Client: The target is the DUF4926 domain-containing protein from Eikenella corrodens. Its sequence: MPYQLLAVVELIRDIPEHHLPAGARGVIVDIYGQDKYEVEFVGENGETLALLALNGQTDFKQPGKLGKAS
The starting nanobody, numbered straight along the chain: QVQLVETGGGLVQAGGSLRLSCAASGNRARILALGWFRQAPGKQRELVAAILSSGKLIYADSVKGRFTISRDNTKGSVYLQMNSLKPEDTAVYYCAAVGAENPDDLKLYWGRGTQVTVSS

Consultant: Every outcome and every contact here is a structure prediction model's opinion of the interface; none of it was measured in a laboratory.

Client: The first step makes two changes, Arg30→Lys in CDR1 and Ala50→Leu in CDR2. Does the pair bring about stronger predicted binding than that of the starting design?

Consultant: No; predicted binding about matches the reference, so the start remains the running best. Arg30 lies against the target's Asn45 and Gly46, while Ala50 only grazes the target's Leu6. Neither Lys30 nor Leu50 is placed with confidence. Lysine keeps the positive charge, but the contacts don't show what either new side chain does.

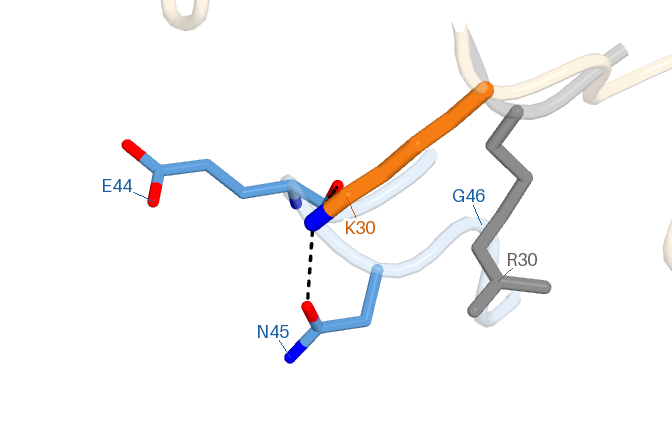
Close-up of Arg30→Lys with the target's Glu44, Asn45 and Gly46; the old side chain is gray, the new one orange and the target's residues blue. These views use one predicted model apiece and draw its polar contacts as dashes; the text follows the consensus of the predictions, so the two can differ.

Client: Next, Pro103→Arg in CDR3. Is it a neutral change as far as predicted binding goes?

Consultant: Yes, about neutral by prediction, and it isn't carried forward. Pro103 rests on the target's Gly43 and Glu44. Arg103 keeps the contact with Glu44 and adds a salt bridge to it, as opposite charges allow. The binder's Asp105 also pairs with the target's Arg25, but Val98 gives up its packing on the target's Val27. Perhaps the gains and the loss offset each other.

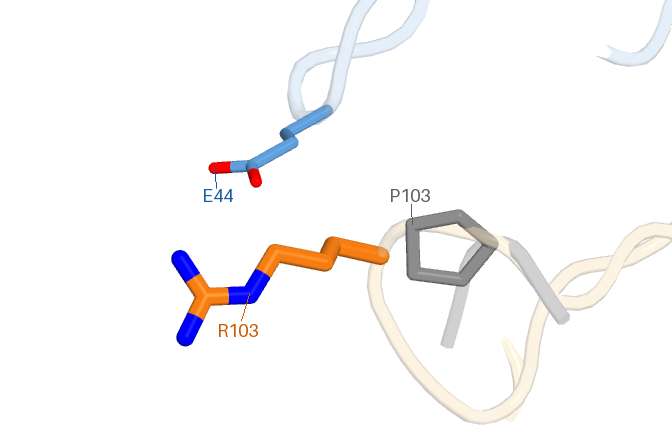
Close-up of Pro103→Arg, with the old binder laid onto the new pose and the target's Glu44 drawn.

Client: With Ser53→Ala in CDR2, is predicted binding to the target tightened or loosened?

Consultant: Seemingly neither, so the starting design stays in place. Ser53 makes only slight contact with the target's Glu40, and Ala53 has no steady contact at all. Alanine drops the polar hydroxyl, but there was probably little interaction here to lose.

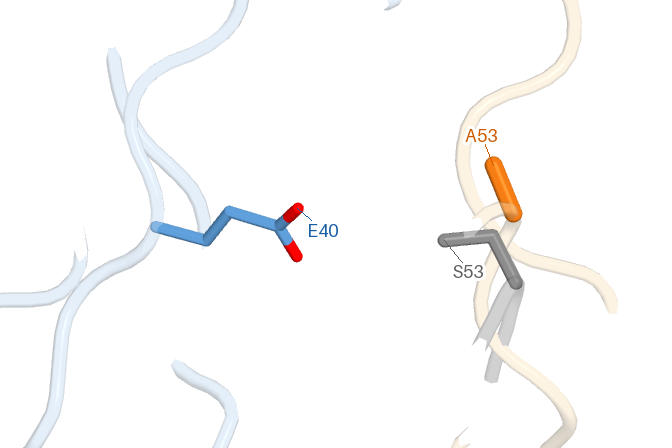
Close-up of Ser53→Ala with the target's Glu40.

Client: Leu106→Val is also in CDR3. Does it bring about stronger predicted binding than that of the running best?

Consultant: No; the prediction is roughly level, and Leu106 is kept. Leucine packs against the target's Val8, Arg25 and Gly26, and its backbone hydrogen-bonds to Arg25. Valine holds the backbone bond and the contacts with Val8 and Arg25, losing only Gly26. Both side chains are hydrophobic, which may be why the smaller one serves about as well.

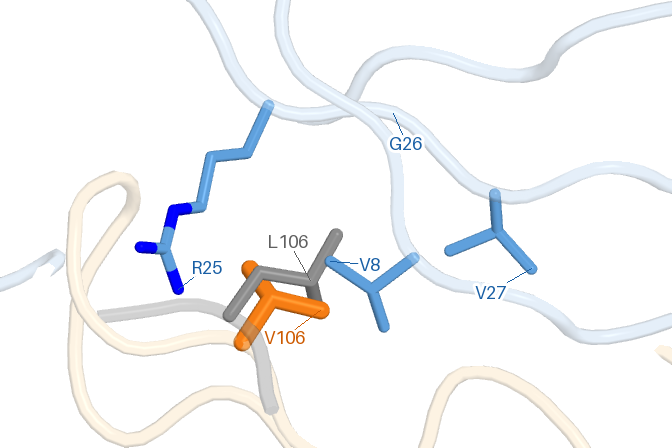
Close-up of Leu106→Val with the target's Val8, Arg25, Gly26 and Val27.

Client: Back to position 103, this time with Pro103→Asn. Is that a neutral change as far as predicted binding goes?

Consultant: Yes, close to neutral, and proline stays. The model can't settle on a position for Asn103, so the fate of proline's contacts with the target's Gly43 and Glu44 is unclear. As with arginine, the prediction hardly moves, which suggests a tolerant position.

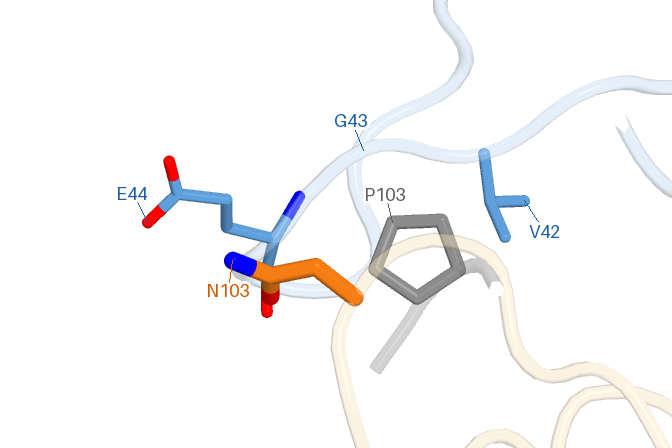
Close-up of Pro103→Asn with the target's Val42, Gly43 and Glu44.

Client: The next step combines Ser53→Thr in CDR2 with Leu106→Arg in CDR3. Is predicted binding tightened or loosened?

Consultant: Loosened, by the look of it, so neither change is kept. Neither new side chain is confidently placed. Before the step, Ser53 has only its slight contact with the target's Glu40, whereas Leu106 packs on Val8, Arg25 and Gly26. A charged arginine suits hydrophobic Val8 poorly and would sit near the target's like-charged Arg25. That is a plausible reason, but the two changes came together and the blame can't be assigned.

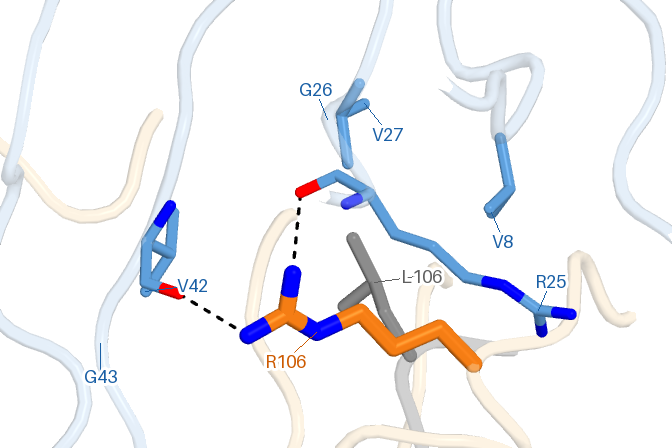
Close-up of Leu106→Arg with the target's Val8, Arg25, Gly26, Val27, Val42 and Gly43.

Client: Now Leu32→Asn in CDR1 together with Ala50→Gly in CDR2. Does this pair bring about stronger predicted binding than that of the running best?

Consultant: No; it comes out about equal, and the starting design still stands. Asn32 packs on the target's Val42 just as Leu32 does. Gly50 loses the faint touch on the target's Leu6, as expected when the side chain shrinks to nothing. With one contact kept and the other slight to begin with, little seems to be at stake.

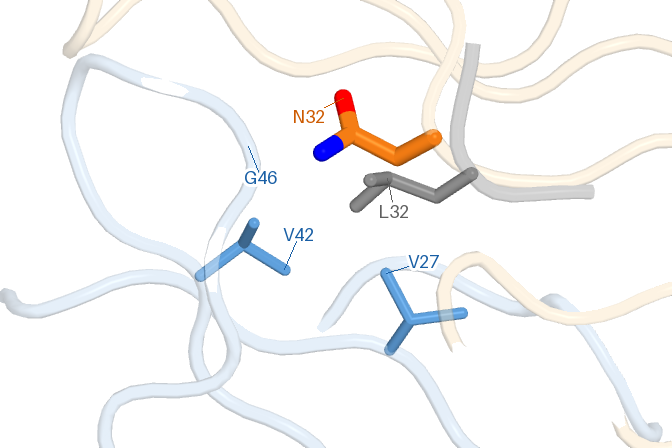
Close-up of Leu32→Asn with the target's Val27, Val42 and Gly46.

Client: Next come Ile58→Lys in CDR2 and Asp104→Leu in CDR3. Is the pair neutral as far as predicted binding goes?

Consultant: No, it's predicted to be beneficial, by a plain margin, and both changes are carried forward. Ile58 packs on the target's Leu5. Lys58 keeps that contact and adds a salt bridge to the target's Asp30, a natural match of charges. Position 104 only skims the target's Arg25 both before and after. The new salt bridge is the visible gain, but the contacts can't prove that Lys58 deserves all the credit.

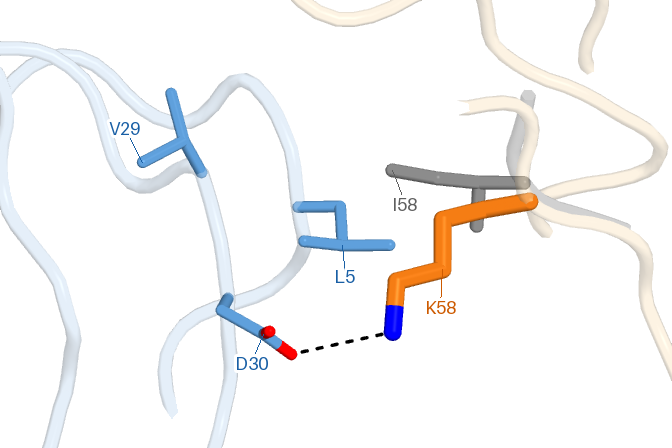
Close-up of Ile58→Lys with the target's Leu5, Val29 and Asp30.

Client: On that new running best, Pro103→Val is tried in CDR3. Is predicted binding tightened or loosened?

Consultant: Seemingly neither, so Pro103 remains for now. Proline packs on the target's Gly43 and Glu44; Val103 only brushes those two and Val42. Lighter contact with no clear penalty again points to a position that tolerates different side chains.

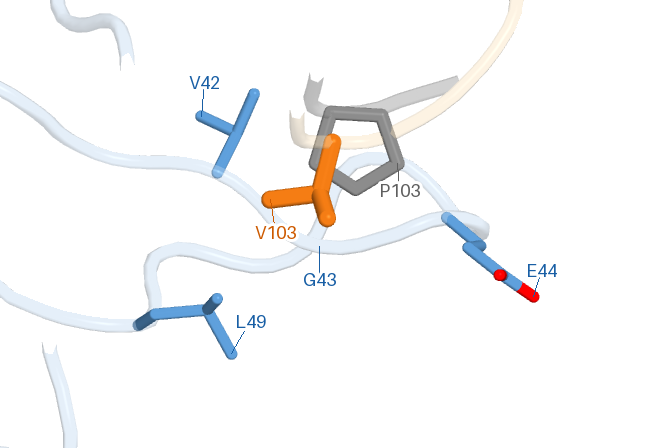
Close-up of Pro103→Val with the target's Val42, Gly43, Glu44 and Leu49.

Client: Arg30→Ala in CDR1 now joins Leu106→Val in CDR3. Does the pair bring about stronger predicted binding than that of the running best?

Consultant: No; it roughly ties, and neither change is adopted. Arg30 packs on the target's Asn45, and Ala30 has no steady contact. Val106 again keeps its backbone hydrogen bond to the target's Arg25 and its packing on Val8 and Arg25, without Gly26. The long, charged side chain at position 30 seems dispensable here.

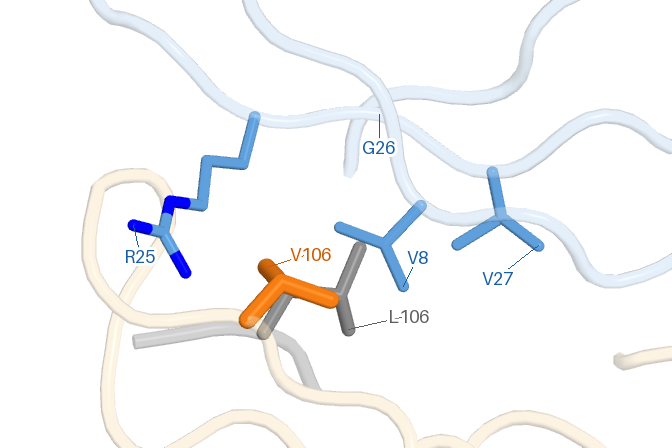
Close-up of Leu106→Val with the target's Val8, Arg25, Gly26 and Val27.

Client: Asn102→Gly, in CDR3, follows. Is it neutral as far as predicted binding goes?

Consultant: No, it's predicted to be beneficial, and by a large margin, so Gly102 is carried forward. Asn102 has no steady contact with the target; Gly102 lightly touches Val42, Gly43 and Glu44. Elsewhere, the binder's Leu32 now packs on the target's Gly46, Phe37 packs on Gln4, and the backbone of Leu47 hydrogen-bonds to Gln4. Against that, Arg30 loses its packing on Asn45, and Leu106 loses both its packing on Arg25 and its backbone bond there. Glycine's small size may let the loop sit differently, but these mixed contacts don't fully explain so large a gain.

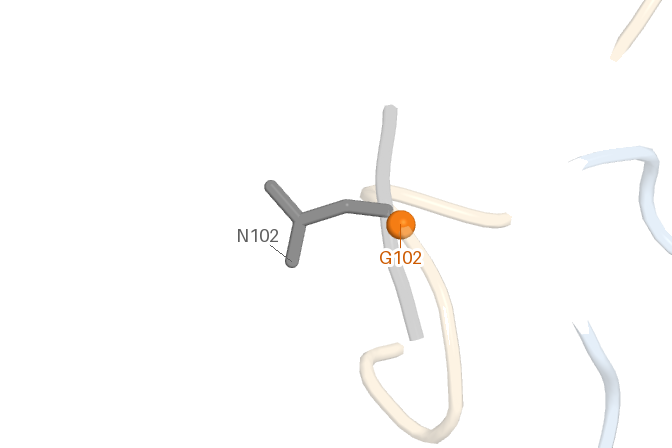
Close-up of Asn102→Gly, where no target residue is close enough to be drawn.

Client: Then Gly35→Val in CDR1 and Leu52→Val in CDR2, made together. Is predicted binding tightened or loosened?

Consultant: Loosened, by the look of it, and heavily; both are dropped. Gly35 only touches the target's Leu6, while Leu52 packs on Val29. Neither valine is placed with confidence. Valine is bulkier than glycine and smaller than leucine, so either position could be a poor fit, and the step doesn't say which matters more.

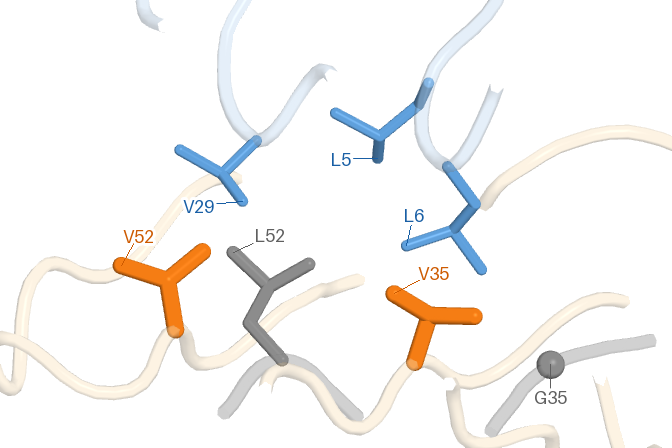
Close-up of Leu52→Val and Gly35→Val with the target's Leu5, Leu6 and Val29.

Client: Leu32→Val in CDR1 is paired with Pro103→Val in CDR3. Does this bring about stronger predicted binding than that of the running best?

Consultant: Yes, plainly stronger binding is predicted, and both valines are carried forward. Val32 keeps the packing on the target's Gly46 but loses Val42; Val103 keeps Glu44 but loses Gly43. Arg30's hydrogen bond to the backbone of Glu44 and Phe37's packing on Gln4 also go. The listed contacts shrink, so they don't explain the gain. Pro103→Val was about neutral on an earlier background, which doesn't settle how the credit divides here.

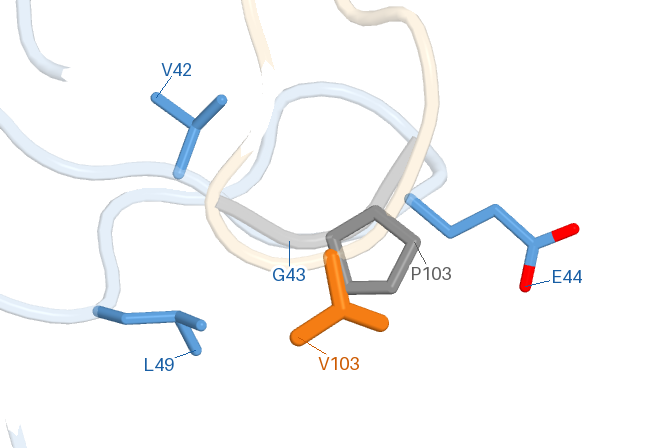
Close-up of Pro103→Val with the target's Val42, Gly43, Glu44 and Leu49.

Client: Leu104→Gly alters one of the residues carried forward in CDR3. Is it neutral as far as predicted binding goes?

Consultant: No, it's predicted to be strongly detrimental, and Leu104 stays. In the running best, Leu104 packs on the target's Leu20, Pro21, Ala24 and Leu49. Gly104 loses all of that, though the backbone hydrogen bonds to Arg25 and Val42 survive. Leu106 regains its packing and backbone bond with Arg25, without rescuing the prediction. As this is a single change, the likely reason is the loss of a hydrophobic side chain from a hydrophobic patch.

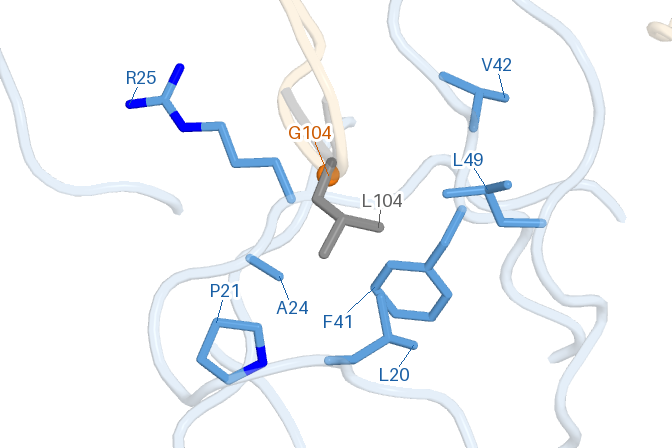
Close-up of Leu104→Gly with the target's Leu20, Pro21, Ala24, Arg25, Phe41, Val42 and Leu49.

Client: Two CDR2 changes come next, Ala50→Leu and Leu52→Asp. Is predicted binding tightened or loosened?

Consultant: Loosened, by the look of it, and by a wide margin; neither is kept. Leu50 still packs on the target's Leu6 and adds Leu5. Asp52 still packs on Val29, but its negative charge lies close to the target's Glu40. The backbone bonds from Arg45 and Leu47 to the target's Gln4 also disappear. Repulsion between like charges may contribute, though the pairing leaves the share of each change open.

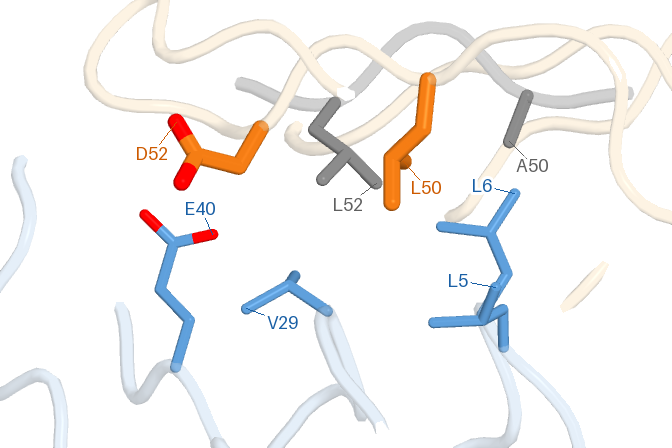
Close-up of Ala50→Leu and Leu52→Asp with the target's Leu5, Leu6, Val29 and Glu40.

Client: And Ala100→Tyr, in CDR3? Does it bring about stronger predicted binding than that of the running best?

Consultant: No, binding is predicted to weaken greatly, and Ala100 is retained. Ala100 only lightly touches the target's Val42, Gly43, Glu44 and Gly46. Tyr100 packs on the first three, and its side chain hydrogen-bonds to the backbone of Val42. Val32 also packs on Val42, Leu104's backbone bonds to Glu44, and Asp105 pairs with Arg25. Yet Leu104 loses its packing on Leu20 and Pro21, and Leu47 its backbone bond to Gln4. Tyrosine's bulk may disturb the loop, costing more than its own contacts return.

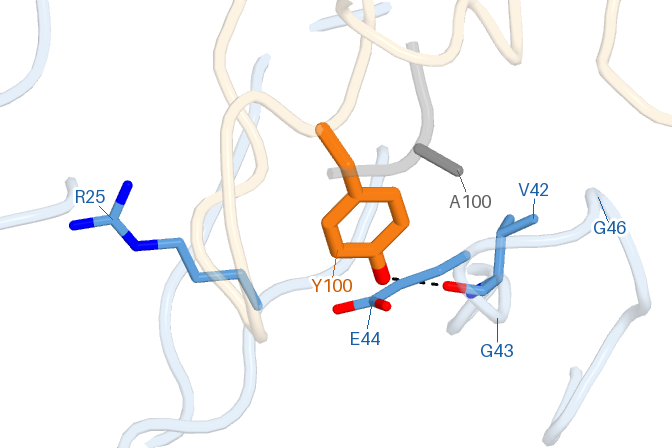
Close-up of Ala100→Tyr with the target's Arg25, Val42, Gly43, Glu44 and Gly46.

Client: Which design is the overall best, then?

Consultant: The one carrying Leu32→Val, Ile58→Lys, Asn102→Gly, Pro103→Val and Asp104→Leu, predicted to bind far better than the start: QVQLVETGGGLVQAGGSLRLSCAASGNRARIVALGWFRQAPGKQRELVAAILSSGKLKYADSVKGRFTISRDNTKGSVYLQMNSLKPEDTAVYYCAAVGAEGVLDLKLYWGRGTQVTVSS

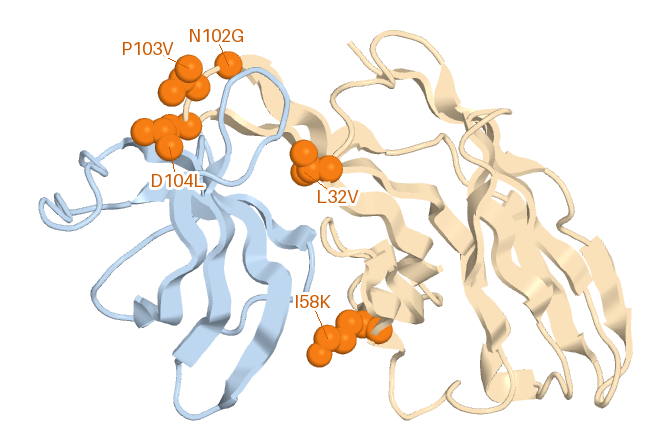
The whole final complex, with the target pale blue, the binder pale orange and the side chains that differ from the start shown as orange spheres.

Client: What does this target want from a binder?

Consultant: The predictions favor a hydrophobic core with well-placed charge beside it. The clearest case is position 104, where leucine fills the patch formed by the target's Leu20, Pro21, Ala24 and Leu49, and glycine fails badly. Position 106 accepts leucine or valine; arginine there appears only in a weaker pair, so it is best avoided, with some doubt. Lysine at 58 suits the target's Leu5 and Asp30, though its gain arrived alongside Leu104.

Small residues are favored at 100 and 102: alanine over tyrosine at the first, glycine over asparagine at the second. Keeping Gly35 and Leu52 looks prudent, since the changes there fall in steps that lose heavily, but always in company. An acid at 52, near the target's Glu40, is a particular risk.

Positions 30, 53 and 103 look more forgiving. Arg30 can become alanine or lysine, and Ser53 alanine, with little predicted effect. Position 103 takes several side chains, and valine belongs to a winning pair with Val32. Position 50 is less certain: leucine is harmless in one pair and part of a heavy loss in another. Above all, the predictions warn against counting contacts: Tyr100 gains several and still loses.